The target was the ribosome association toxin RatA from Nannocystis, and the sequence used may represent a single domain of the protein.

Target sequence: MTAARVTLSAGSTRWALSAVAAAAIVAASTADAAAEAPKISTKITAKGEVVASVTLAAAPAAVREVLGSAERSHGLSPFTVSAKATPDGSCERVKLKTRGMLSPFELETRRCPTAHGWKETLIASEHFVEYWNEWVVEDTGAGGSTVTFRTRTMPNVAVPEAIIQSETKRVLAKLMHNLSAAVGGG

Starting sequence of the 66-residue minibinder: DLKKLLDVAAPFFPGSKRSLKRFFAFLDEYFKEHPEDVEEYKRLKKKVEESFKEAFKLFDDDDDDD

The site on RatA included the loop residues P78 and F79, the loop from R99 to S103, E126 to F128, the stretch from P155 to P160, and a helix bearing E167, R170, V171 and K174. All structures and binding effects were computed rather than measured, and they may be mistaken. The starting sequence served as the first working design.

## Design 1: positions 4 and 5

Two substitutions were made in binder helix 1, K to Y at position 4 and L to I at position 5. K4 had hydrogen-bonded to the backbone of target E126 and rested against H127, while L5 had touched target V157. With both in place, the binder was predicted to fall far short of the working design, which was retained. No reliable binding arrangement emerged. A lost hydrogen bond or the strain of a β-branched residue in a helix could have contributed, but the effects could not be separated.

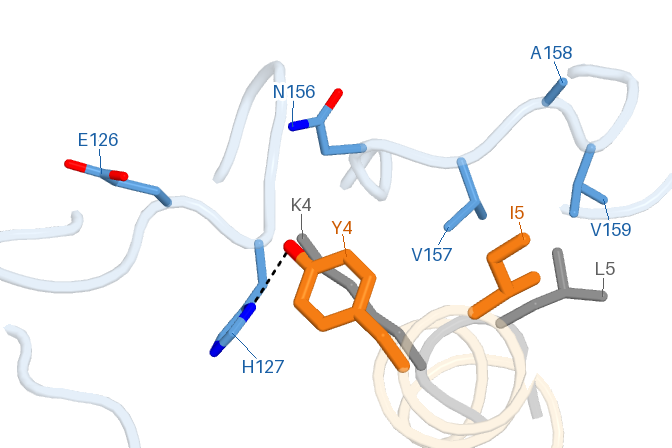
K to Y at position 4 and L to I at position 5 near target E126, H127 and V157, with old side chains gray, new ones orange and target residues blue. Each close-up shows one of several predicted models, with close polar atoms joined by dashes; the text counts only contacts that most of the models share.

## Design 2: positions 8 and 12

This design combined V to A at position 8, in helix 1, with F to L at position 12, in the following loop. V8 had contacted target H127, F128, P155 and V157, and F12 had contacted F128, T153, P155 and I164. Computationally, the variant bound far less favorably than the working design, and it was discarded. Its placement on the target was uncertain. Both substitutions removed bulk from the same largely hydrophobic patch, possibly leaving it underfilled.

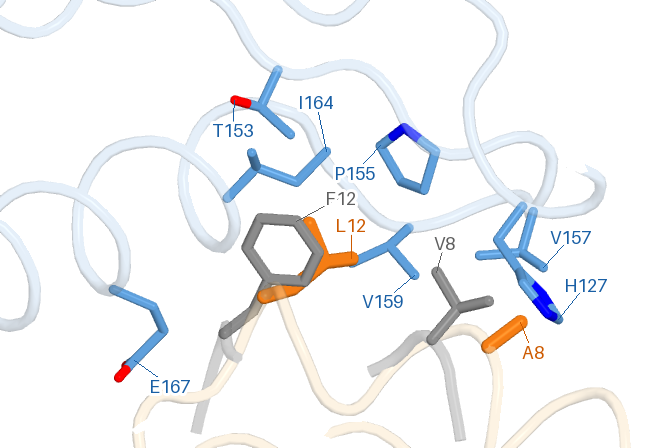
V to A at position 8 and F to L at position 12, with target H127, P155, V157 and I164.

## Design 3: positions 11 and 59

Consider P to G at position 11, in the loop after helix 1, together with F to L at position 59, in helix 3. Both original residues had touched target F79, and F59 had also reached P78, V171 and K174. The pair greatly worsened predicted binding and was dropped. No dependable complex was obtained. Glycine may have loosened the loop, and leucine may have covered less of the surface around target F79.

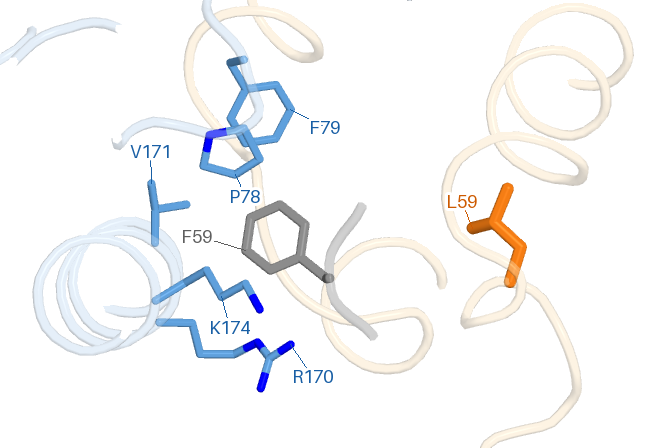
F to L at position 59, with target P78, F79, V171 and K174.

## Design 4: positions 6 and 10

Helix 1 received L to M at position 6 and A to Y at position 10. L6 had lain against target M101 and L102, and A10 against G100 and M101. With these substitutions, the binder appeared to underperform the working design by a wide margin in the predictions, and neither was kept. The binder could not be positioned with confidence, and the loss could not be assigned to either substitution alone.

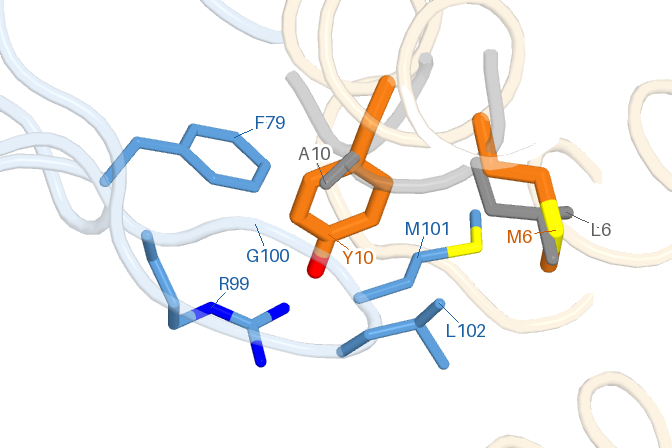
L to M at position 6 and A to Y at position 10, beside target F79 and R99 to L102.

## Design 5: position 10

The single substitution A to D at position 10 replaced the methyl group facing target G100 and M101. Computationally, the binder carrying it bound much less favorably than the working design, so alanine stayed. No credible binding mode was found. A carboxylate is costly to remove from water, and this one probably lacked a suitable partner beside the target's methionine.

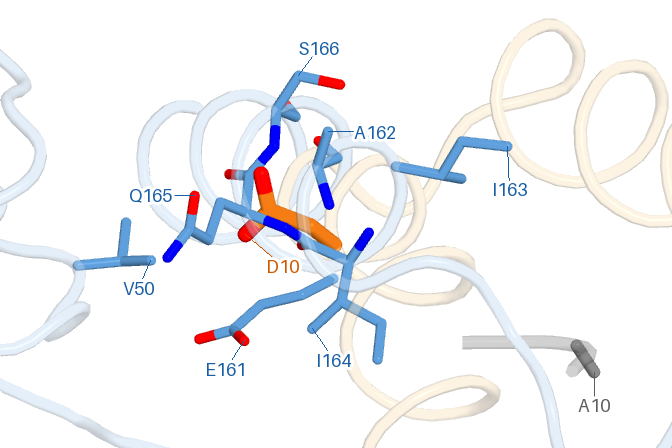
A to D at position 10, shown with target V50 and E161 to S166.

## Design 6: position 12

Consider F to R at position 12, where the aromatic ring had sat among target F128, T153, P155 and I164. This substitution sharply reduced predicted binding and was not adopted. The arrangement of the complex was again unresolved. A flexible, charged side chain was probably ill suited to this mostly nonpolar patch.

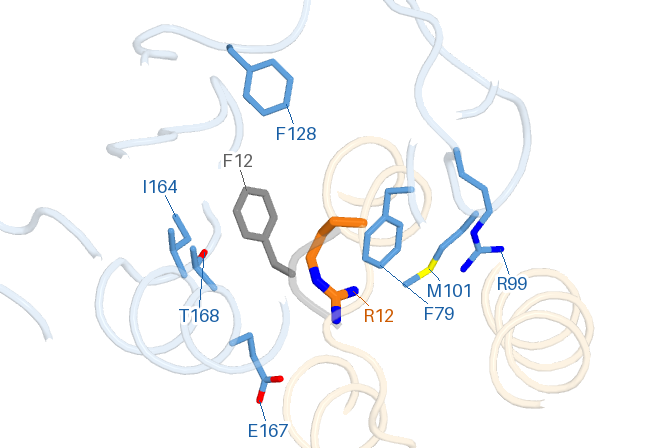
F to R at position 12, with target residues including F128, I164, E167 and T168.

## Design 7: positions 4 and 10

Here K to N at position 4 accompanied A to W at position 10. K4 had engaged target E126 and H127, and A10 had touched G100 and M101. With both present, the binder was predicted to underperform the working design, which remained unchanged. N4 hydrogen-bonded to target H127 instead of E126, while W10 kept the alanine's contacts and reached F79. Binder V48 and S51 gained interactions with target M101, but S51 lost its hydrogen bonds to R99 and L58 left P78. A large ring therefore fitted at position 10, although the losses elsewhere may have outweighed the gains.

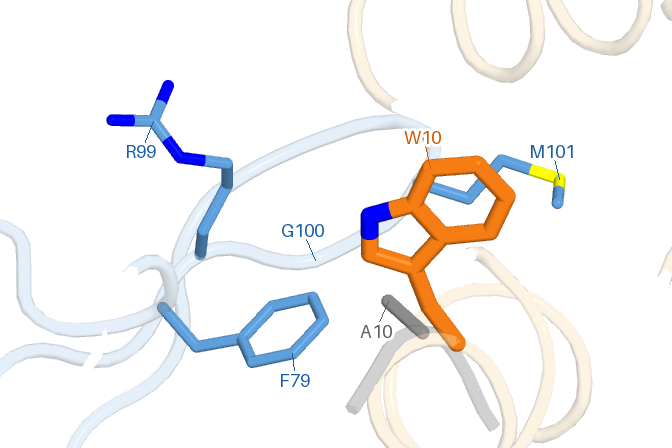
A to W at position 10, with target F79, R99, G100 and M101.

## Design 8: position 59

The substitution F to V at position 59 removed the ring that had contacted target P78, F79, V171 and K174. Computationally, this binder compared very unfavorably with the working design and was set aside. V59 only grazed target F79 and K174, and the binder shifted. Binder P11 lost contact with target F79, and S51 traded a hydrogen bond to R99 for one to the M101 backbone. Valine was probably too short to bridge the target's loop and helix.

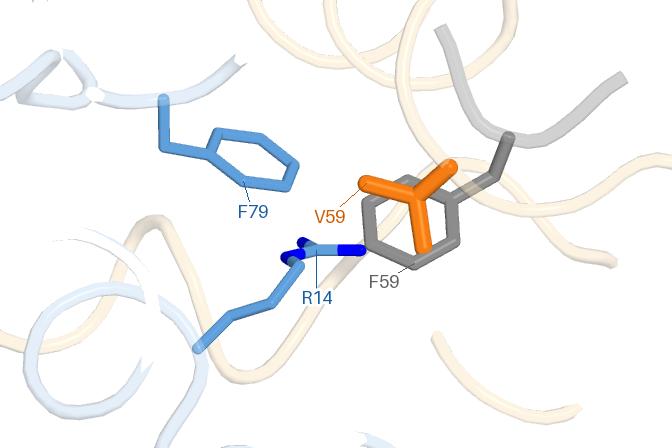
F to V at position 59, with target R14 and F79.

## Design 9: position 6

Consider L to Q at position 6, a helix 1 residue that had rested on target M101 and L102. The substitution markedly worsened predicted binding, and leucine was retained. No trustworthy complex resulted. A polar amide probably suited these hydrophobic neighbors poorly. Since the methionine variant had also fared badly, albeit with a second substitution, leucine's shape may have mattered too.

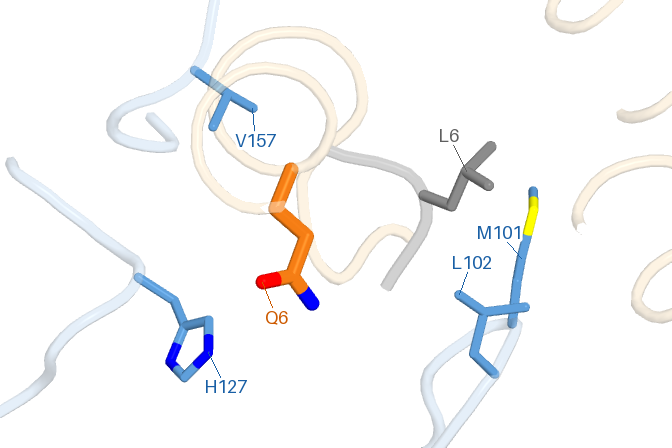
L to Q at position 6, with target M101, L102, H127 and V157.

## Design 10: position 3

The substitution K to E at position 3 reversed a charge near the start of helix 1, where lysine had touched target L102. With glutamate in place, the binder was predicted to do far worse than the working design, which was kept. No well-supported binding geometry was found. The original contact with L102 did not readily explain so large an effect.

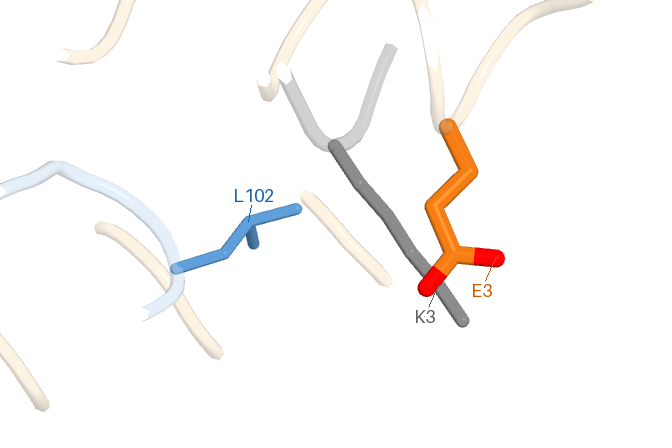
K to E at position 3, beside target L102.

## Design 11: positions 7 and 10

This design paired D to N at position 7 with A to Y at position 10. D7 had contacted target G100, L102, S103 and F105, hydrogen-bonding to the backbone of M101 to S103 and to the S103 side chain. A10 had touched G100 and M101. Computationally, the variant bound favorably compared with the working design and replaced it.

N7 preserved the hydrogen bonds to the target backbone but gave up the S103 side chain and F105. Y10 extended the alanine's reach to target F79 and R99. Binder P11 gained contact with target F105 and V48 with M101, while K4 left H127 and L6 left L102. A neutral amide may have been easier to bury, and the ring covered more surface, but neither substitution could be credited alone. Tyrosine had also appeared in design 4, so its value may have depended on the accompanying residues.

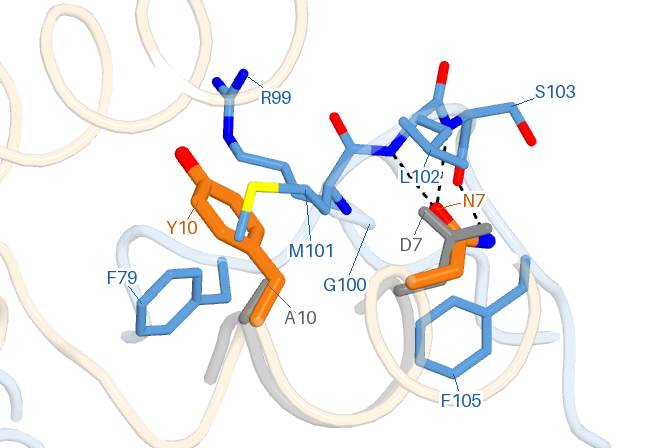
D to N at position 7 and A to Y at position 10, with target F79, R99 to S103 and F105.

## Design 12: position 11

Consider P to L at position 11, where proline now touched target F79, T98 and F105. This substitution greatly weakened predicted binding and was not carried forward. L11 kept those contacts and added target F128, and binder V8 gained F105, so the contacts did not account for the decline. Proline's restriction of the backbone may have been needed to shape the loop.

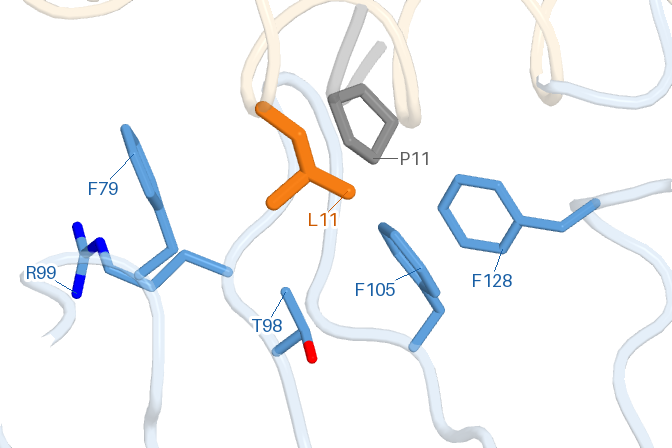
P to L at position 11, with target F79, T98, F105 and F128.

## Design 13: position 62

The substitution D to L at position 62 lay in the binder's acidic tail, where aspartate had made no persistent contact with the target. With leucine in place, the binder was predicted to outbind the working design and succeeded it. L62 settled against R170, A173 and K174 on the target helix. Binder G15 and S16 also engaged target R170, and K47 hydrogen-bonded to the L102 backbone. Arginine and lysine have nonpolar stems beneath their charged tips, and these, with A173, probably offered leucine a hydrophobic surface.

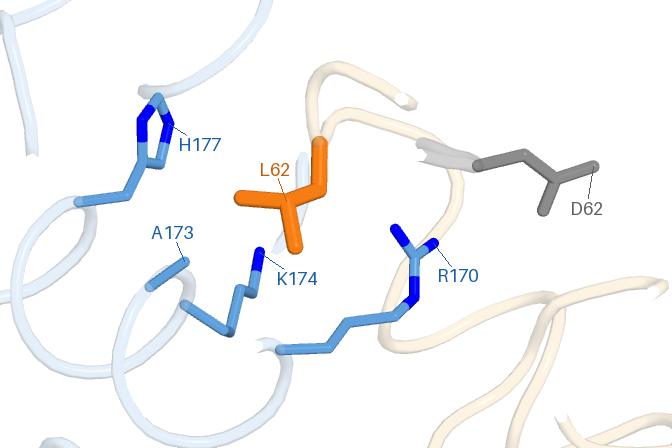
D to L at position 62, with target R170, A173, K174 and H177.

## Design 14: position 11

The substitution P to S at position 11 removed the ring lying against target F79, T98 and F105. Computationally, the serine variant bound unfavorably compared with the working design, so proline remained. S11 made only glancing contacts with those residues and their neighbors. Binder L6 regained target L102, while F13 lost E167. Together with the leucine result, this suggested that the loop needed proline's rigidity as well as its packing.

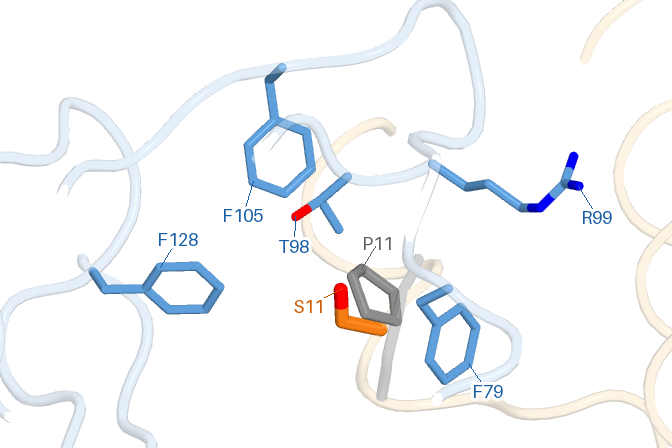
P to S at position 11, with target F79, T98, R99, F105 and F128.

## Design 15: position 52

Consider F to L at position 52, in helix 3, where phenylalanine had contacted target M101. This substitution improved predicted binding and was incorporated into the working design. L52 still touched M101, whereas binder F13 lost contact with target V159 and E167, and K47 lost its hydrogen bond to L102. The contacts did not explain the gain, although a smaller side chain may have fitted more comfortably beside the methionine.

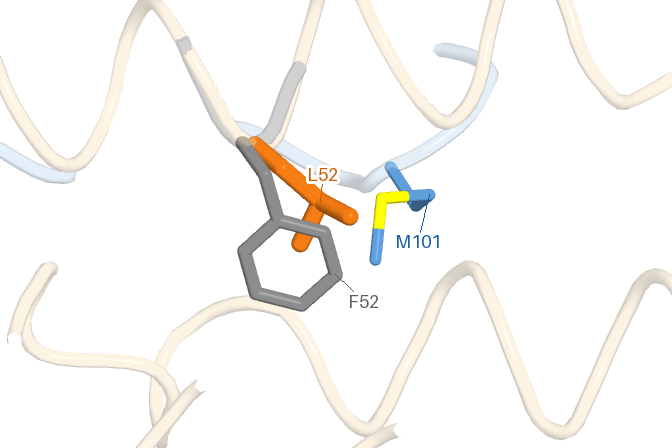
F to L at position 52, beside target M101.

## Final design and preferences of the target

Design 15 was the best overall, with a confidently modelled interface and far better predicted binding than the start. It carried D to N at position 7, A to Y at position 10, F to L at position 52 and D to L at position 62.

Final sequence: DLKKLLNVAYPFFPGSKRSLKRFFAFLDEYFKEHPEDVEEYKRLKKKVEESLKEAFKLFDDLDDDD

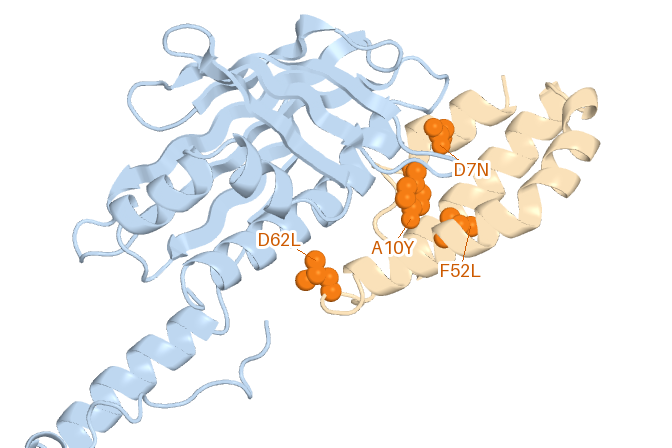
The final complex, with the target pale blue, the binder pale orange and the side chains that differ from the start as orange spheres.

The predictions favored enclosing target M101 with nonpolar binder side chains, including L6, V48 and L52, while N7 hydrogen-bonded to the adjacent target backbone. Tyrosine at position 10 was favored in combination with N7. The predictions also favored a rigid proline at position 11, phenylalanine at position 12 against target F128 and I164, and phenylalanine at position 59 between target F79 and V171. On the target helix, leucine at position 62 suited the surface formed by R170, A173 and K174. Binder R18 and R22 formed salt bridges with target E167, although neither was varied.

The predictions argued against glutamate at position 3, glutamine at position 6, aspartate at position 10, arginine at position 12, replacement of P11 and a small side chain at position 59. Binder K4, L5 and V8 were altered only in paired substitutions, all predicted to be unfavorable, which gave tentative support to leaving them unchanged.